Biochemist: The site on this DUF4178 domain-containing protein from Flavobacteriaceae is mostly strands, with carboxylates lying among arginines and aromatic rings. How does a nanobody cover such a surface when every buried charge must give up water?

The target is: MNQKDVISILGKPDRKYLEEDTDDNELVLEWKSLMLRLTFYRDENNRFGYLRTRNKNFSFESKAIINQPIEIVKKEVFKNAEYWEIDEYNFMRVYFNEENWIALNCEYDLVLEIEMGVPFRNDSDYNWPK

The starting nanobody is: EVQLVESGGGLVQPGGSLTLSCAASGFTGHNHWDAWYRQAPGKKRELVAGIEDDGYAGYDDSVKGRFTISRDNAKNSVYLQMNSLRAEDTAVYYCARKPGHLPMRNSDVWGQGTLVTVSS

Modelled complex:
Amino acid sequence: MNQKDVISILGKPDRKYLEEDTDDNELVLEWKSLMLRLTFYRDENNRFGYLRTRNKNFSFESKAIINQPIEIVKKEVFKNAEYWEIDEYNFMRVYFNEENWIALNCEYDLVLEIEMGVPFRNDSDYNWPK
Amino acid sequence: EVQLVESGGGLVQPGGSLTLSCAASGFTGHNHWDAWYRQAPGKKRELVAGIEDDGYAGYDDSVKGRFTISRDNAKNSVYLQMNSLRAEDTAVYYCARKPGHLPMRNSDVWGQGTLVTVSS
Repeated sequence: MNQKDVISILGKPDRKYLEEDTDDNELVLEWKSLMLRLTFYRDENNRFGYLRTRNKNFSFESKAIINQPIEIVKKEVFKNAEYWEIDEYNFMRVYFNEENWIALNCEYDLVLEIEMGVPFRNDSDYNWPK
Repeated sequence: EVQLVESGGGLVQPGGSLTLSCAASGFTGHNHWDAWYRQAPGKKRELVAGIEDDGYAGYDDSVKGRFTISRDNAKNSVYLQMNSLRAEDTAVYYCARKPGHLPMRNSDVWGQGTLVTVSS
């Protein structure tokens, strides 16, 4: 799925910018009203990389993620993801499953943000935030 | 060369206020997690407040309602407004920036710290 496909579904983004870091040239499209960001890898012919959202209406396989307890999300939504790398700060934790490219950003025990790699062929399994 | 420089620490009475500033230089990315940590004598360094790349701010329960973290992207600066200060807030306060976004964030870059003393 490319940028034109996304814009036809979600409409024009509020903001578009390049994120420079040590990896790929990342192009970020942001819809603030949806609390949604999509990242595309410019070095890989602008292919879709991953999504980031804090929108509580976002669901995966019809299950809520945002504002849910982390242990419920791990057990009920991502039950096939067994190994989670945990990056801990006092009240902040990030749970990352590299195999499925899922990151759950938590404040205390509540999931506040999800990041998911959305492979082009498997995009049909996601419900986009409205 | 990336760098963080803190300022604004000092001696203040209980109930008083201070604003800490952190000037960042040399960074090229837009998506940073910025944070204030503190370390009291004999204790480990602890996260006080963090601000995500989209502006979402989180706080340790001990400072929630009293401290406010903020960012000014035009000045490439991060601030910690500290109100209703207590003796237990006495510590060296460190600014830290983690370039990139979780989970692919790089190692933290740290400032040198600024001392806050809350004493009557």

Structural biologist: We can compare mutants, each against the best design so far, which I call the reference. All structures and binding changes here are computed predictions, unconfirmed by measurement. Numbering runs sequentially along each chain and follows no antibody scheme.

Biochemist: How does L102I, in CDR3, change affinity for the target?

Structural biologist: It is predicted to leave it about unchanged. Both leucine and isoleucine rest against target Val94, so the position of the branch seems to matter little. The starting design remains the reference.

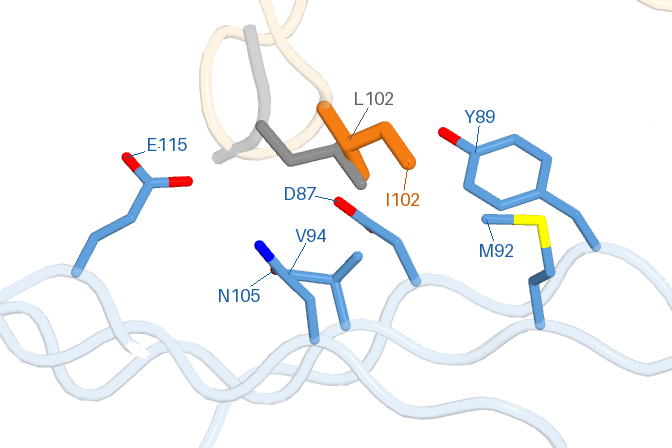
L102I near target Met92, Val94 and Asn105, with the old side chain gray, the new one orange and target residues blue. Each close-up shows one of several predicted models, with close polar atoms joined by dashes; some don't hold up in repeat predictions, and the text doesn't count them.

Biochemist: Does combining D34M in CDR1 with E52D and Y56F in CDR2 sacrifice binding strength?

Structural biologist: Yes, predicted strength falls sharply, and the reference stays. Binder Asp34 has no steady contact, Glu52 grazes target Arg54 and Met92, and binder Tyr56 lies against target Arg54 and Leu112 while hydrogen-bonding to Glu107. The mutant cannot be placed reliably, and no single substitution can take the blame.

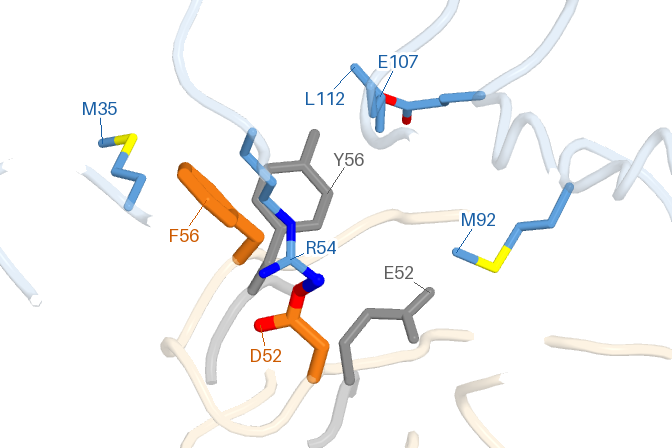
Y56F and E52D with target Arg54, Met92, Glu107 and Leu112.

Biochemist: True or false: the Y56N mutant binds less tightly than the reference.

Structural biologist: True, far less tightly in the prediction, so it is dropped. No dependable bound arrangement emerges. I infer that a small polar amide cannot replace the ring's contact with target Arg54 and Leu112.

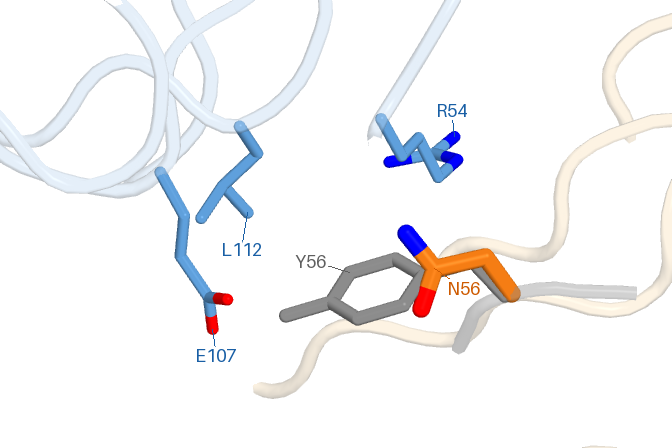
Y56N laid onto the earlier design's pose, with target Arg54, Glu107 and Leu112.

Biochemist: Can you tell me whether N31I, in CDR1, makes this a weaker binder?

Structural biologist: Not weaker; it is predicted to be much stronger, and becomes the reference. Binder Asn31 hydrogen-bonds to target Tyr17. Isoleucine gives up that bond, still touches target Tyr17 and Glu19, keeps the backbone bond to Glu19, and reaches Arg37. A hydrocarbon probably suits that ring and those side-chain stems. CDR2 also adjusts: target Arg52 pairs with binder Glu52 and Asp54 instead of Asp53, and binder Tyr56 loses its bond to target Glu107.

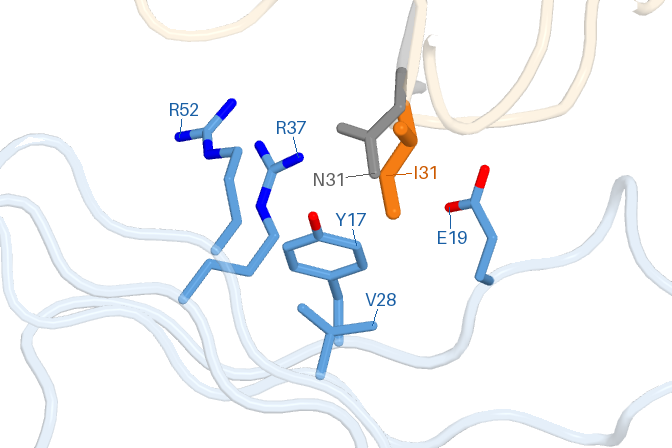
N31I with target Tyr17, Glu19, Val28 and Arg37.

Biochemist: How does P103S, in CDR3, change affinity?

Structural biologist: It raises predicted affinity and is carried forward. Proline sits against target Phe96 and Ala103, whereas serine hydrogen-bonds to target Glu115 through both backbone and side chain. Proline has neither an amide hydrogen nor a hydroxyl to offer, which plausibly explains the gain. The backbone of binder Leu102 now bonds to the same glutamate.

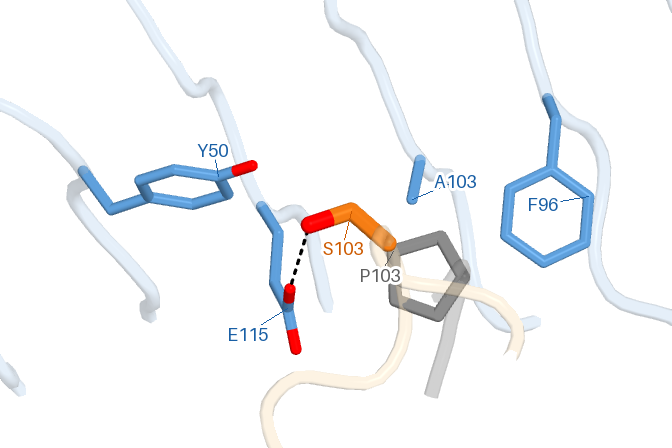
P103S with target Phe96, Ala103 and Glu115.

Biochemist: Does Y56D sacrifice binding strength?

Structural biologist: Yes, a great deal by prediction, so tyrosine stays. Its ring leans on target Arg54, while aspartate puts a negative charge near target Glu107. The nanobody shifts, and binder His30 loses its bonds to target Glu19. Repulsion and lost packing probably both contribute.

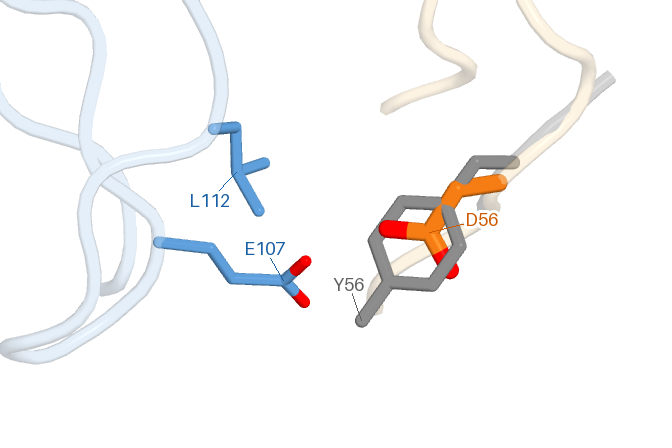
Y56D, with the old binder laid onto the new pose, beside target Glu107 and Leu112.

Biochemist: True or false: R105Y, in CDR3, loosens binding relative to the reference.

Structural biologist: True, modelled binding is weaker, and arginine is kept. Binder Arg105 forms salt bridges with target Glu85 and Asp87 and lies against Phe96. Tyrosine finds no lasting partner, and the backbone bonds from binder Leu102 and Ser103 to target Glu115 disappear. The charge pairing may hold this stretch of loop in place.

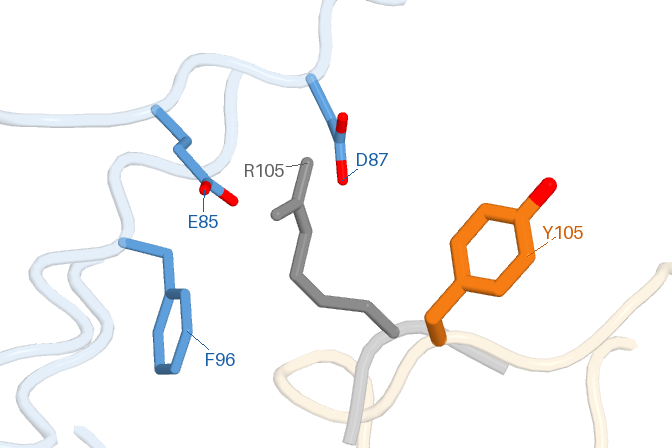
R105Y with target Glu85, Asp87 and Phe96.

Biochemist: I wonder whether H30I, in CDR1, makes a weaker binder.

Structural biologist: Yes, a much weaker one is predicted, so the reference stands. Isoleucine preserves the contact with target Tyr17 and the backbone bond to Glu19, but cannot make histidine's side-chain bond to that glutamate. The salt bridge from binder Asp54 to target Arg52 also goes. This position seems to need a polar group as well as bulk.

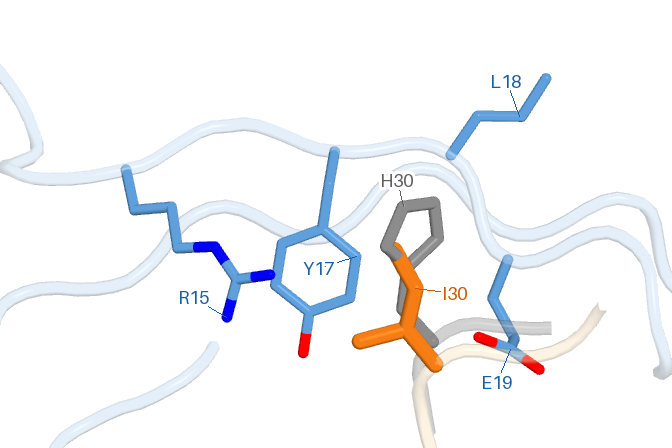
H30I with target Tyr17, Leu18 and Glu19.

Biochemist: How do Y56P in CDR2 and H101R and L102M in CDR3 together change affinity?

Structural biologist: They are expected to raise it, and all three enter the reference. Binder His101 hydrogen-bonds to target Glu26; arginine makes a salt bridge there, bonds to target Tyr41, and lies along Tyr50 and Glu115. Binder Pro56 keeps tyrosine's contact with target Arg54. Binder Met102 retains the backbone bond to target Glu115 but loses leucine's contact with Asn105. A long cation looks well suited to this acidic patch, though the credit belongs to the set.

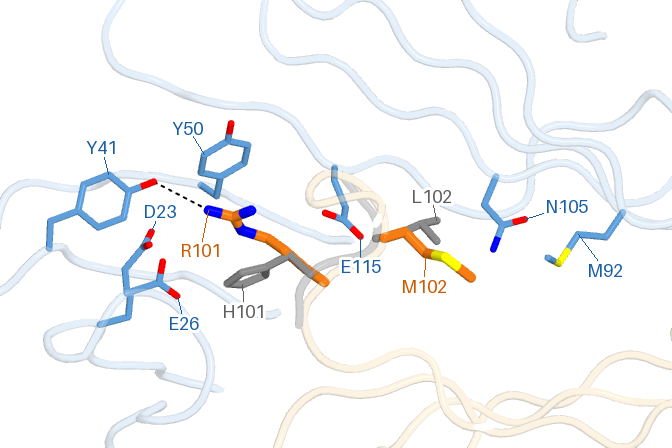
H101R and L102M with target Glu26, Tyr41, Tyr50, Asn105 and Glu115.

Biochemist: Does G58N, in CDR2, sacrifice binding strength?

Structural biologist: Yes, the computed loss is large, and glycine stays. Glycine only brushes target Phe91 and Glu107, while asparagine meets target Met92 and hydrogen-bonds to Glu107. However, binder Trp33 loses target Met92, binder His30 loses a bond to target Glu19, and binder Asp60 loses its bond to target Asn90. Making room for a side chain may cost more than it earns locally.

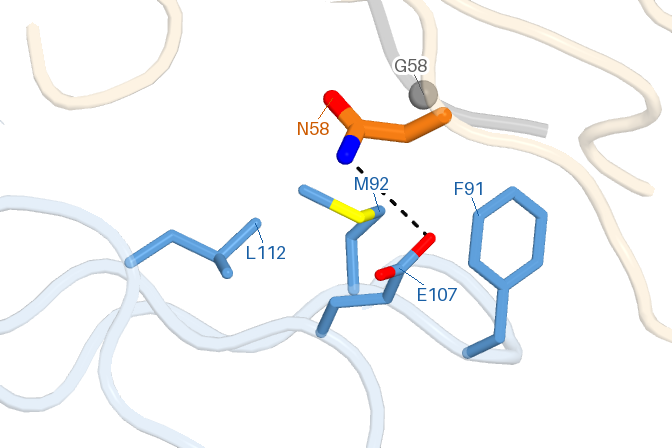
G58N with target Phe91, Met92 and Glu107.

Biochemist: True or false: a mutant with T28E and I31V in CDR1 and Y59A in CDR2 binds less tightly.

Structural biologist: True, it is predicted to bind far less tightly, and none is kept. In the reference, Thr28 hydrogen-bonds to target Asp21, binder Ile31 nestles among target Tyr17, Glu19, Val28 and Arg37, and binder Tyr59 skims target Phe91 and Tyr108. Glutamate might repel target Asp21, but the mutant has no trustworthy placement, so contacts cannot settle the cause.

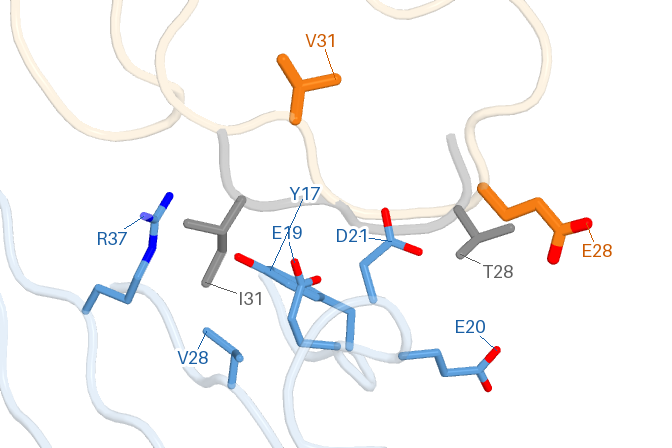
I31V and T28E laid onto the earlier design's pose, with target Tyr17, Glu19, Asp21 and Val28.

Biochemist: Would R101L make this a weaker binder?

Structural biologist: Yes, weaker by prediction, so arginine remains. Leucine still covers target Tyr50 and Glu115 but forfeits the salt bridge to Glu26 and the hydrogen bond to Tyr41. That suggests arginine's charged tip contributes beyond packing.

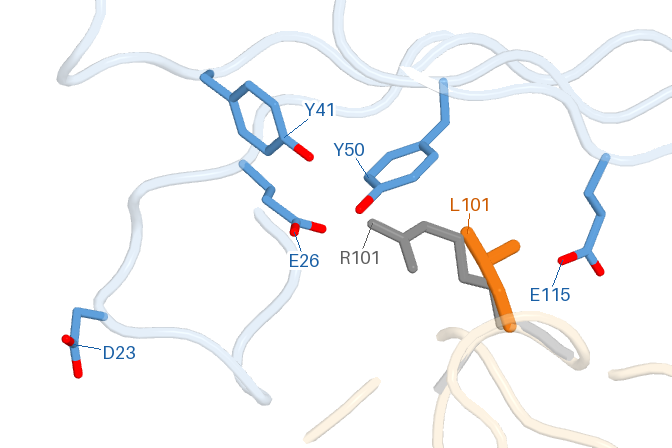
R101L with target Glu26, Tyr41, Tyr50 and Glu115.

Biochemist: What does M102R do to affinity?

Structural biologist: It greatly lowers predicted affinity, and methionine stays. Arginine settles against target Met92, and the backbone bonds from binder positions 102 and 103 to target Glu115 are lost. CDR1 also loses bonds to target Asp21. Despite the acids nearby, this arginine finds no salt bridge, and accommodating it probably disturbs the loop.

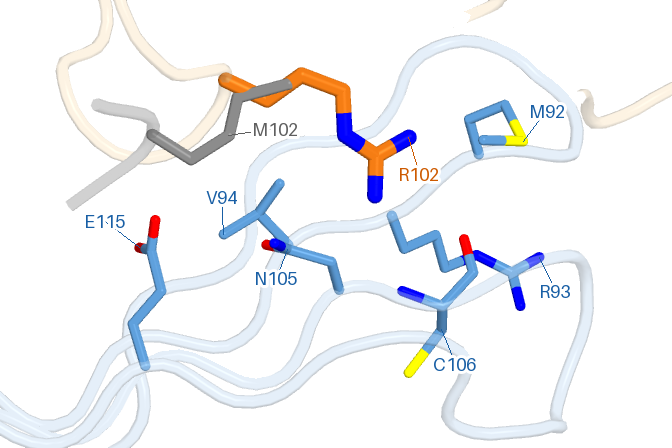
M102R with target Met92, Val94, Asn105 and Glu115.

Biochemist: Does S103T sacrifice binding strength?

Structural biologist: No, modelled strength is roughly preserved, though the reference keeps serine. Threonine makes the same backbone and hydroxyl bonds to target Glu115 and adds contact with target Trp101 and Ala103, while CDR1 loses bonds to target Asp21. The shared hydrogen bonding appears to matter more than the extra methyl.

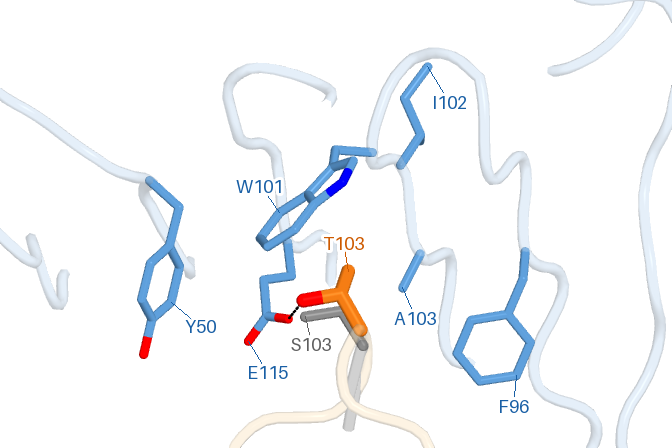
S103T with target Trp101, Ala103 and Glu115.

Biochemist: True or false: D54V, in CDR2, binds less tightly than the reference.

Structural biologist: True, by a wide predicted margin, so aspartate is retained. Binder Asp54 forms salt bridges with target Arg37 and Arg52, despite lying near target Glu30. Valine removes that like-charge approach but hardly reaches the target. Binder Glu52 picks up target Arg37, apparently without making up for the lost pairing.

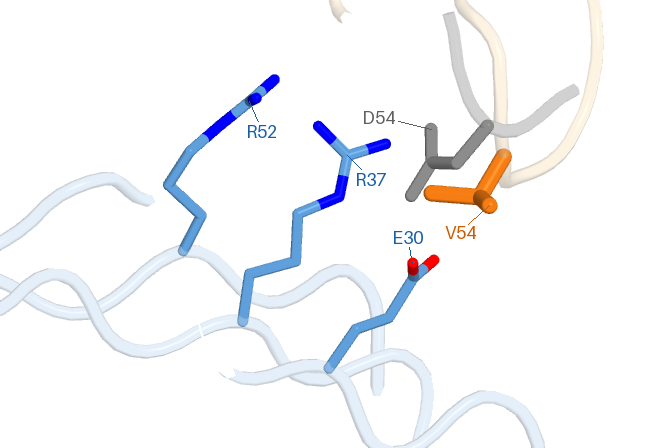
D54V with target Glu30, Arg37 and Arg52.

Biochemist: Which design ranks highest overall?

Structural biologist: The one carrying N31I, Y56P, H101R, L102M and P103S. It is predicted to bind far better than the start, and its interface is modelled with confidence.

Its sequence is: EVQLVESGGGLVQPGGSLTLSCAASGFTGHIHWDAWYRQAPGKKRELVAGIEDDGPAGYDDSVKGRFTISRDNAKNSVYLQMNSLRAEDTAVYYCARKPGRMSMRNSDVWGQGTLVTVSS

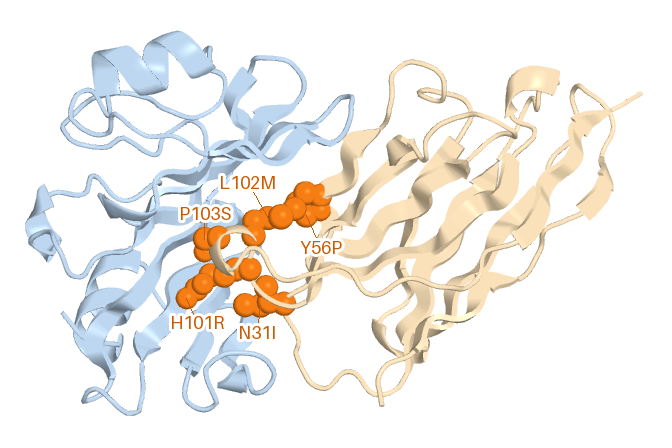
The whole final complex, with the target pale blue, the binder pale orange and side chains that differ from the start as orange spheres.

Biochemist: So what does this target want from a binder?

Structural biologist: In CDR1, the predictions favor a hydrogen-bonding histidine at 30 for target Glu19, beside a nonpolar isoleucine at 31 against target Tyr17, Val28 and Arg37. In CDR2 they favor a carboxylate at 54 facing the target's arginines, and glycine at 58. Position 56 accepts tyrosine against target Arg54, or proline, at least alongside the CDR3 substitutions.

In CDR3 they favor arginine at 101 for target Glu26, arginine at 105 for target Glu85 and Asp87, and a nonpolar residue at 102 followed by serine or threonine, so that backbone and hydroxyl can engage target Glu115. Binder framework residues Leu47, Asp60 and Asp61 also meet the target around Asn90, Phe91 and Tyr108, though no mutant tests them.

The predictions disfavor asparagine or aspartate at binder position 56, added bulk such as asparagine at 58, arginine at 102, and trading the polar partners at 30, 54, 101 or 105 for more hydrophobic side chains. They favor charge where it meets an opposite charge, and new contacts that leave the surrounding hydrogen bonds largely intact.